The target was a DUF218 domain-containing protein from Nocardia, or possibly one domain of it.

Target sequence: MRTKGVGAVAGWAIALGAAIVSGSEWMHRSATRRYLGAQPDSGHGTHALVVLGFPARADGSTHPLQRWRCRIAARSMTPGALVIFSGAAVVGPWVEAEVMARYAREHLGIPAESIRTETEAENTWQNIEFTIPLIEHADRVTIVSSPMHAARARRYLHLQRPDLAARLIPADDYRPFEAWWLKTPTAAHELAAIARRRAGRIVVRVLGELDLQRADPRLS

Starting binder sequence: RRRRFDFDDDDDDDEFLEELEEASGASPGDRRDTNRAIEREESLNDRLEIFFLSPFTYDDDDLAELLR

The predicted pose of the binder on its target:
Amino acid sequence: MRTKGVGAVAGWAIALGAAIVSGSEWMHRSATRRYLGAQPDSGHGTHALVVLGFPARADGSTHPLQRWRCRIAARSMTPGALVIFSGAAVVGPWVEAEVMARYAREHLGIPAESIRTETEAENTWQNIEFTIPLIEHADRVTIVSSPMHAARARRYLHLQRPDLAARLIPADDYRPFEAWWLKTPTAAHELAAIARRRAGRIVVRVLGELDLQRADPRLS
Amino acid sequence: RRRRFDFDDDDDDDEFLEELEEASGASPGDRRDTNRAIEREESLNDRLEIFFLSPFTYDDDDLAELLR
């Protein structure tokens, strides 16, 4: 790492960058099929897609993450599908669902009659919870976001309504290098979320063993 | 041997399956407590996602609002 080390440091930085991008691609690709329903996609019946929201820019224009999720929705929908955009105004005044629905209608050609909005959810758990009344009669359900985030949301549907989760089919959400600059930060976030969940589960397990957690005899 | 898959995220699958089994057998009160804990964690998760993506298009005022 001396005077000739400048070239070696640059080489290591490029190699690290390539590894991070490749690892992020792999993580999102691996997530595409996690927490699906047991049934293969029949290709028949009514189809509902839930598109998870993200804050717009301060001026009300779409964020690149919103556009990525909308593109996934457009290519994942089947004829006659219901597309539900979910998300409140969590940051600033712009209702996430409305901004994304407008983008999908005006730029991606999703028909207005196919679009619904859910405008109260402030987190991913609520995105699933509050859209259940809109999807519970659909034969096939697709959850749309970045691949790793969508997998986490599918997990939540399994926890909230396992009968509906049985109808989960995959989105066409992973394309090699699509939105590649967003895959790294979203992957890093999802890894951190997994780590926090595991740490929290360990704490609950340890406290339950010490306290003879009342649920253990009744849950085991 | 794990139930479904033998991949790097297998620990998540095992944890999820245990969590699902506990939820399905839990009393209504236990389910509410679990759901509140998940939702509280998700409030944090979503704020952190916004923070991680902030370099990509937020102005400084939006980031400050998020962290308040």
């Amino acid at each position: 790492m001396r005077t000739k080390g400048v070239g070696a440091v640059a080489g290591w930085a490029i190699a690290l960058g390539a590894a991070i991008v490749s690892g992020s691609e792999w993580m999102h690709r691996s997530a595409t099929r996690r927490y699906l329903g047991a049934q293969p996609d029949s290709g028949h019946g009514t189809h509902a897609l839930v598109v998870l929201g993200f804050p717009a820019r301060a001026d009300g224009s779409t964020h690149p993450l919103q556009r990525w999720r909308c593109r996934i929705a457009a290519r994942s929908m089947t004829p006659g599908a219901l597309v539900i955009f979910s998300g409140a105004a969590v940051v600033g005044p712009w209702v996430e669902a409305e901004v994304m629905a407008r983008y999908a209608r005006e730029h991606l050609g999703i028909p207005a009659e196919s679009i619904r909005t859910e405008t109260e959810a402030e987190n991913t758990w609520q995105n699933i919870e509050f859209t259940i009344p809109l999807i519970e009669h659909a034969d096939r359900v697709t959850i749309v976001s970045s691949p790793m985030h969508a997998a986490r949301a599918r997990r939540y549907l399994h926890l909230q309504r396992p009968d509906l989760a049985a109808r989960l089919i995959p989105a066409d959400d992973y394309r090699p290098f699509e939105a590649w600059w967003l895959k790294t930060p979203t992957a890093a976030h999802e890894l951190a979320a997994i780590a926090r969940r595991r740490a929290g589960r360990i704490v609950v397990r340890v406290l339950g063993e010490l306290d003879l957690q009342r649920a253990d005899p009744r849950l085991s | 041997r794990r139930r479904r898959f033998d991949f790097d995220d297998d620990d998540d699958d095992d944890e999820f399956l245990e969590e699902l089994e506990e939820a399905s057998g839990a009393s209504p009160g236990d389910r509410r407590d679990t759901n509140r804990a998940i939702e509280r964690e998700e409030s944090l998760n979503d704020r952190l996602e916004i923070f991680f993506l902030s370099p990509f298009t937020y102005d400084d005022d939006d980031l400050a609002e998020l962290l308040r």

All structures here were computed, and each mutation's effect was inferred from the predicted interface rather than measured.

## Candidate 1

D9G + D30W + I38W came out behind the starting design, the first reference, in the prediction. Binder D9 had formed a salt bridge with target R34, binder I38 had rested against target W125, and binder D30 had no stable partner. The candidate could not be placed reliably on the target, so lost charge pairing and crowding by tryptophan both remained guesses.

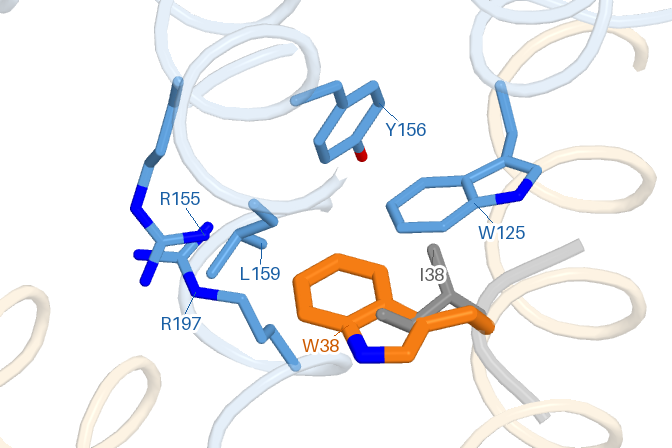
I38W with target W125, R155, Y156, L159 and R197, showing the old side chain in gray, the new one in orange and target residues in blue. Only one of the repeated predictions is pictured each time, with dashes for its possible hydrogen bonds; only those that persist from model to model count as bonds in the text.

## Candidate 2

E19L + I38V + L53I also fell behind in the prediction, leaving the binder's position uncertain. In the reference, binder E19 paired with target R155, and binder L53 nestled among target F54, L65, P185 and T186. Isoleucine branches closer to the backbone than leucine and may have fitted that pocket poorly, though no mutation was tested alone.

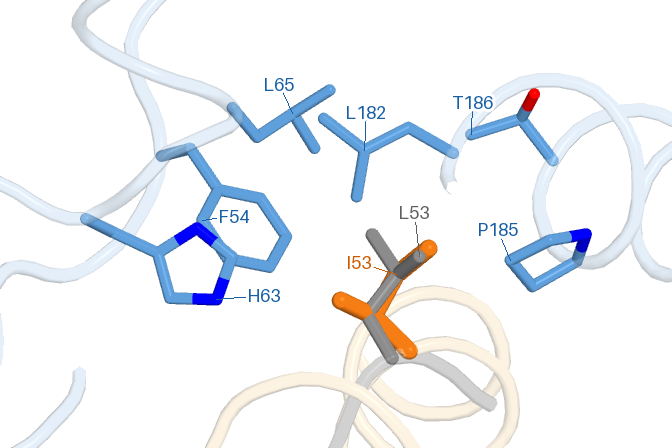
L53I among target F54, H63, L65, L182, P185 and T186.

## Candidate 3

The prediction put E39D + E49L + F52L behind the reference. Binder E39 had hydrogen-bonded to target Q126, binder E49 had formed a salt bridge with target R69, and binder F52 had covered target A188 and H189. No dependable complex emerged. Shorter reach, a lost charge or a missing ring could each have contributed.

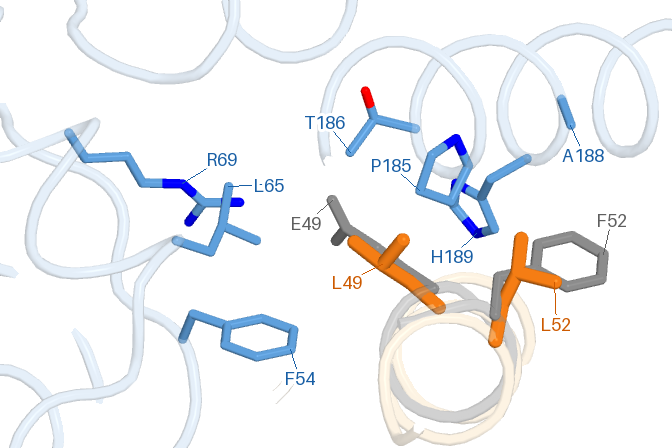
E49L + F52L near target F54, R69, A188 and H189.

## Candidate 4

N35F came out ahead in the prediction and became the reference. The binder's asparagine had touched only target W125, whereas phenylalanine also reached target L159 and Q160. A large nonpolar ring probably covered this patch better than a small amide. Binder R31 and E42 also gained hydrogen bonds, to the backbone of target Q160 and to target T124 respectively.

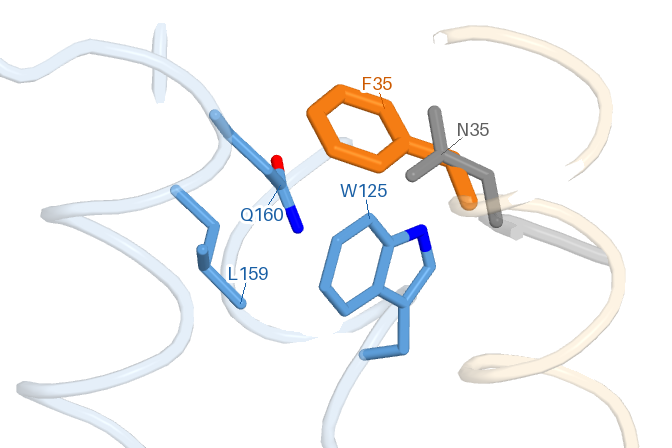
N35F beside target W125, L159 and Q160.

## Candidate 5

I38V + L48K + F56A landed far behind in the prediction, with no trustworthy placement. Binder I38 had lain against target W125 and Y156, binder F56 against target P185, and binder L48 had grazed target H189 and R196. Two side chains shrank while lysine brought positive charge near an arginine, but their effects could not be separated.

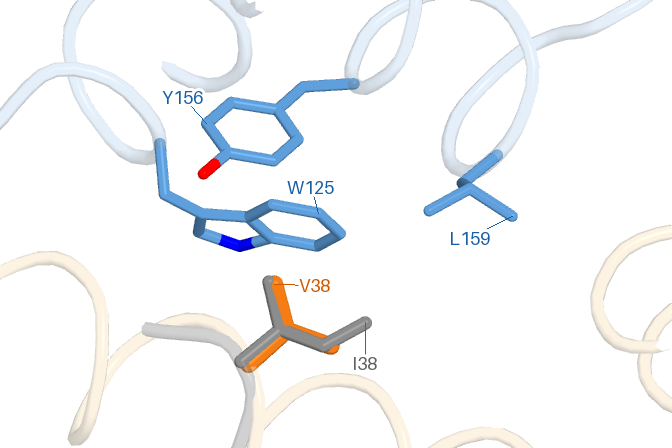
I38V near target W125, Y156 and L159.

## Candidate 6

S43Y + F56S + D59W came out about level in the prediction and was not kept. The binder lost the hydrogen bond from S43 to target N123, the packing of F56 on target P185 and the salt bridge from D59 to target R57. New contacts, including binder I50 against target V91, may have compensated. The ring at binder position 56 therefore seemed dispensable.

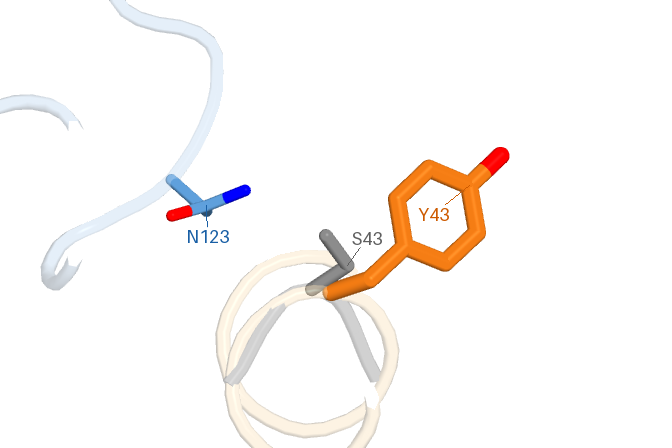
S43Y next to target N123.

## Candidate 7

D46S moved ahead in the prediction and was carried forward. The binder's aspartate had hydrogen-bonded to target T124 and paired with target R152, while serine only brushed target E122, N123 and T124. Those losses did not explain the gain. Perhaps a small neutral residue sat more comfortably than a carboxylate between binder E42 and target E122, both acidic. Farther away, binder D59 gained a salt bridge with target R67.

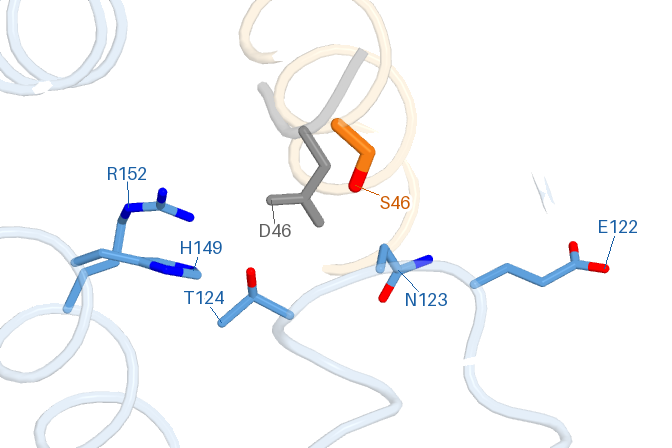
D46S with target E122, N123, T124, H149 and R152.

## Candidate 8

With F16Y + E22G + E39Y, the prediction was roughly even and the reference stayed. Binder Y16 added a hydrogen bond to target H158 but lost touch with target L159. Binder Y39 still hydrogen-bonded to target Q126, without placing a negative charge near target E129. Glycine at binder position 22 gave up a salt bridge with target R201. Gains and losses may have cancelled.

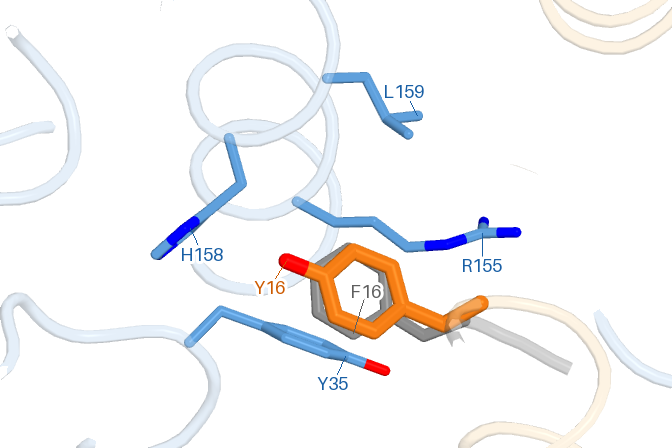
F16Y among target Y35, R155, H158 and L159.

## Candidate 9

E42S + L48F + E49K came out behind in the prediction. Serine at binder position 42 found backbone hydrogen bonds at target T124 and W125, but lost glutamate's salt bridge with target R152 and hydrogen bond to target Y156. Binder K49 lost the pairing with target R69, while binder F48 met target R196 as leucine had. Removing acids that faced arginines was the likeliest cost.

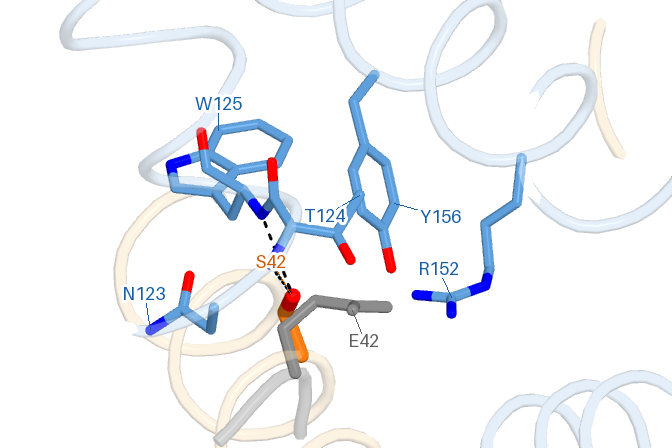
E42S with target N123, T124, W125, R152 and Y156.

## Candidate 10

D6P + D9S + E22I finished level in the prediction and was set aside. Binder position 6 had no lasting contact before or after, and S9, in the same loop, gained a backbone hydrogen bond to target R34. Binder I22 dropped the salt bridge with target R201, again suggesting that this pairing mattered little.

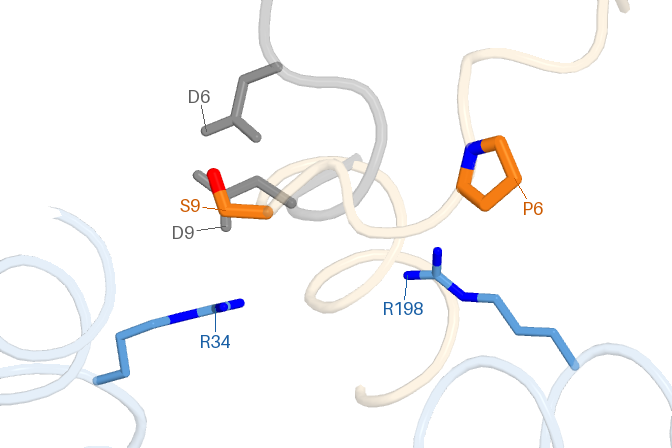
D6P + D9S near target R34 and R198, with the old binder laid onto the new pose.

## Candidate 11

In the prediction, D8N + R31K + L53K came out far behind. Binder positions 8 and 31 lost only glancing contacts. Binder K53, however, sat against target F54 and L65, lost target P185 and brought its charge near target R69. Burying a positive charge in a greasy pocket beside an arginine was the most plausible cause.

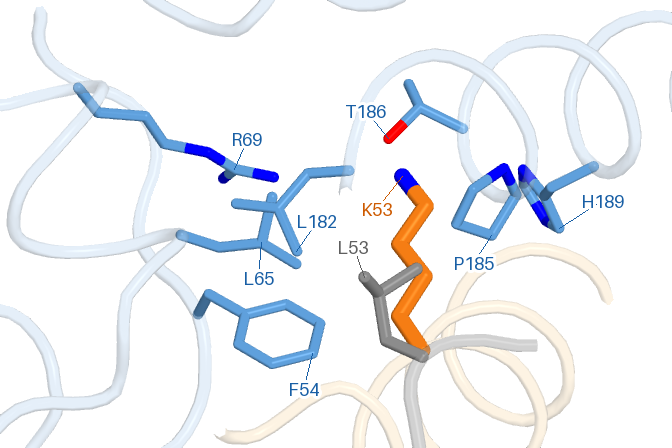
L53K among target F54, L65, R69, P185, T186 and H189.

## Candidate 12

F16I + N45Y + D61L trailed far behind in the prediction and yielded no reliable binding pose. Binder F16 had packed among target Y35, R155, H158 and L159. Binder N45 had hydrogen-bonded to target R196 and made a backbone hydrogen bond with target H189, while binder D61 had no regular partner. Losing the ring or crowding the asparagine's site could each have been responsible.

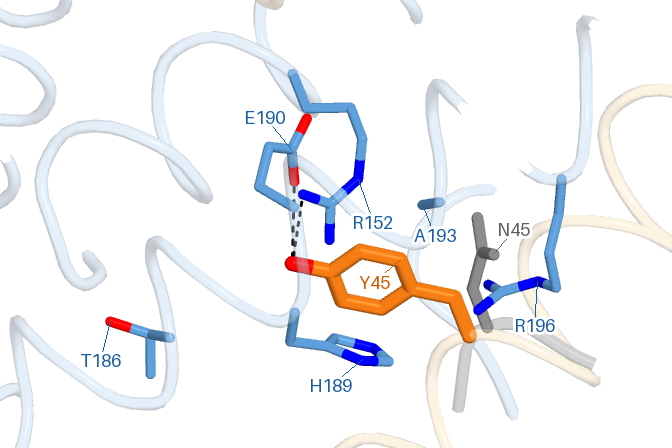
N45Y near target R152, H189, E190, A193 and R196.

## Candidate 13

E15A came out neither ahead nor behind in the prediction, so the reference stood. The binder's glutamate had formed salt bridges with target R197 and R201, which alanine scarcely reached. Salt bridges exposed to water often contribute little, and neighbouring binder acids may have sufficed.

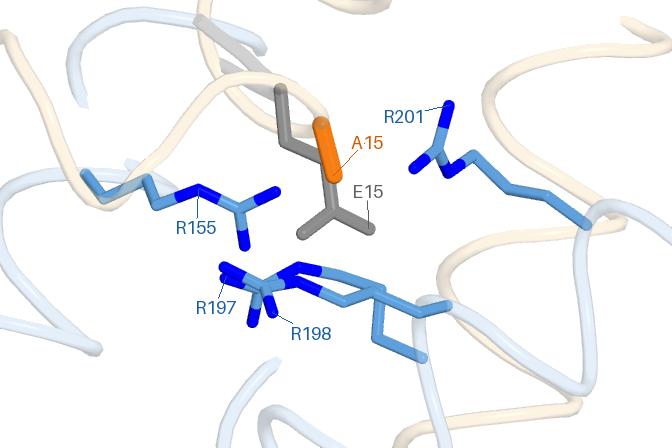
E15A with target R155, R197, R198 and R201.

## Candidate 14

D9K + S43A + D62Q ended behind in the prediction. Binder D9 had no persistent contact in this reference, but lysine pressed against target R34, bringing like charges together. Binder A43 lost the hydrogen bond to target N123, and binder Q62 merely skimmed target R57. Since candidate 6 had tolerated losing that hydrogen bond, repulsion seemed the better explanation.

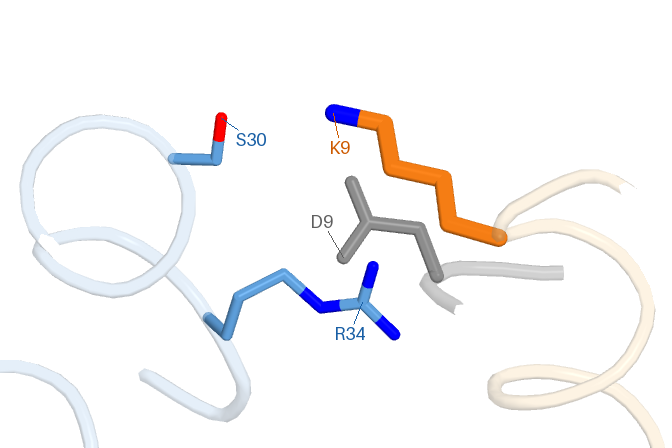
D9K beside target S30 and R34.

## Candidate 15

The prediction placed D12A + E39M + E49W behind, and the binder shifted on the target. Binder A12 lost the links to target Y35 and R197, and binder M39 lost the hydrogen bond to target Q126. Binder W49 lay on target F54 and P55, giving up target R69 and H189. Every replacement of binder E49 had now accompanied a setback, suggesting that its charge mattered, although other mutations were always present.

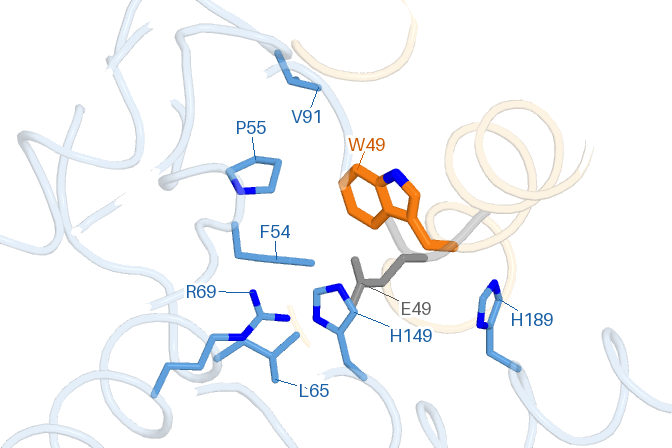
W49, from E49W, near target F54, P55, R69 and H189.

## Candidate 16

E19L + T34I + E65R pulled ahead in the prediction and became the reference. Binder position 19 exchanged salt bridges with target R155 and R201 for nonpolar contact with target L159, while binder positions 34 and 65 stayed clear of the target. Better coverage of L159 may have helped, though helix stability could also have changed. E19L had appeared in candidate 2 as well, so its value may have depended on the rest of the sequence.

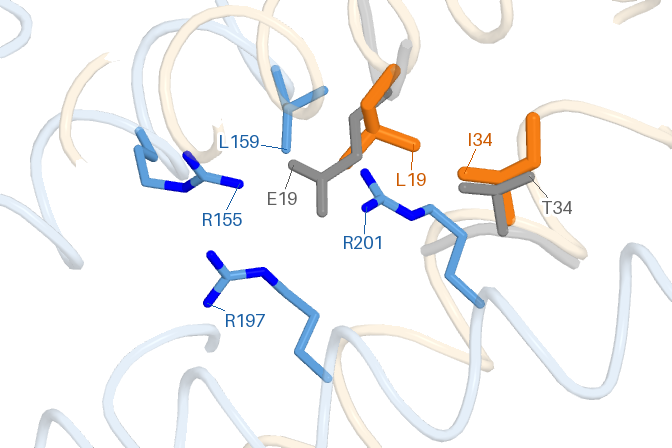
E19L + T34I with target R155, L159, R197 and R201.

## Candidate 17

F7D + I50T + S54L drew about even in the prediction and was not adopted. Binder T50 kept contact with target V91 but lost target P55. Binder L54 added packing against target F54 and retained the backbone hydrogen bond to target H63. Binder position 7 had no stable contact either way. One nonpolar contact may have offset the other.

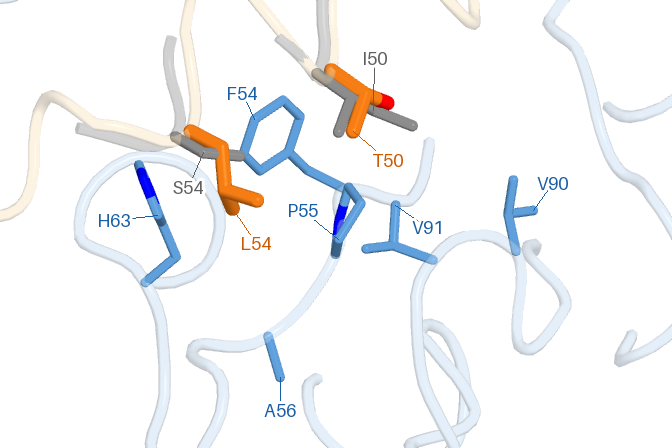
I50T + S54L near target F54, P55, H63 and V91.

## Candidate 18

D12E + I38V + S54L came out ahead in the prediction and was kept. The longer binder E12 retained salt bridges with target R34 and R197, exchanged target R198 for R155, and reached target I194. Binder L54 again met target F54, this time with binder I50 intact. Extra reach and packing plausibly helped together. Binder V38 preserved contact with target W125 and Y156, making valine alone an unlikely cause of the setbacks in candidates 2 and 5.

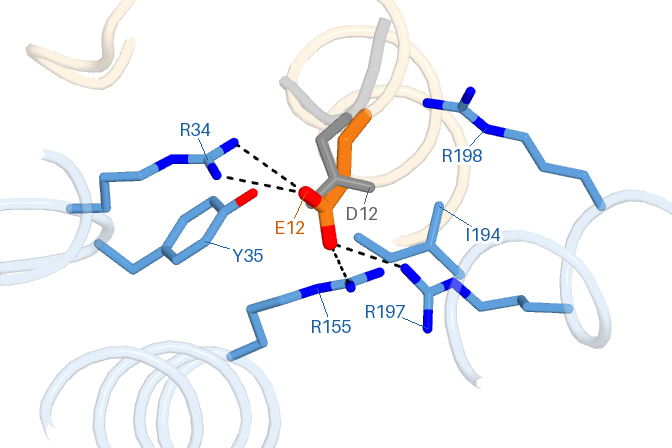
D12E among target R34, Y35, R155, I194, R197 and R198.

## The final design

Candidate 18 was the best overall, far ahead of the start in the prediction and with a confidently modelled interface. It carried D12E + E19L + T34I + N35F + I38V + D46S + S54L + E65R.

Final binder sequence: RRRRFDFDDDDEDDEFLELLEEASGASPGDRRDIFRAVEREESLNSRLEIFFLLPFTYDDDDLARLLR

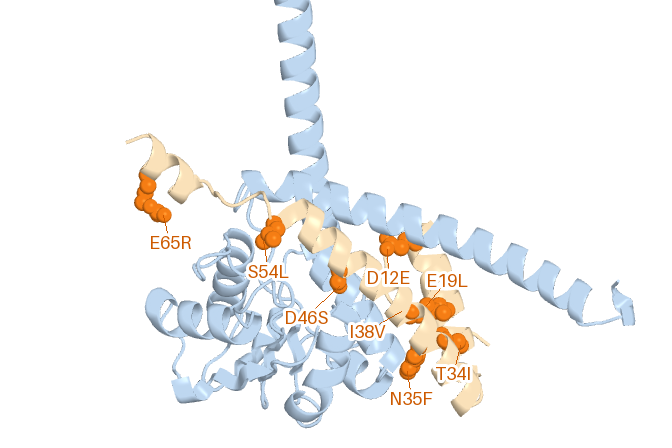
The final complex, with the target in pale blue, the binder in pale orange and side chains that differ from the start as orange spheres.

## What the target wanted

The predictions favored nonpolar cover for two target regions. Around target W125, Y156 and L159, that meant phenylalanine at binder position 35, an aromatic ring at 16, leucine at 19 and valine or isoleucine at 38. Around target F54, L65 and P185, it meant leucine at binder position 53, supported by binder I50, F52 and L54.

Between these regions, the predictions favored binder E42 facing target R152, binder E49 facing target R69, a compact polar residue at binder position 45 and serine over aspartate at 46. Binder E12 suited the arginine cluster around target R197, whereas the acids at binder positions 15 and 22 appeared optional. Only N35F and D46S improved the prediction on their own, so the other preferences were less certain.

The changes to avoid, judging by the predictions, were lysine near target arginines, especially at binder position 53, removal of the acids at binder positions 42 and 49, and possibly bulky rings at binder positions 38 and 45.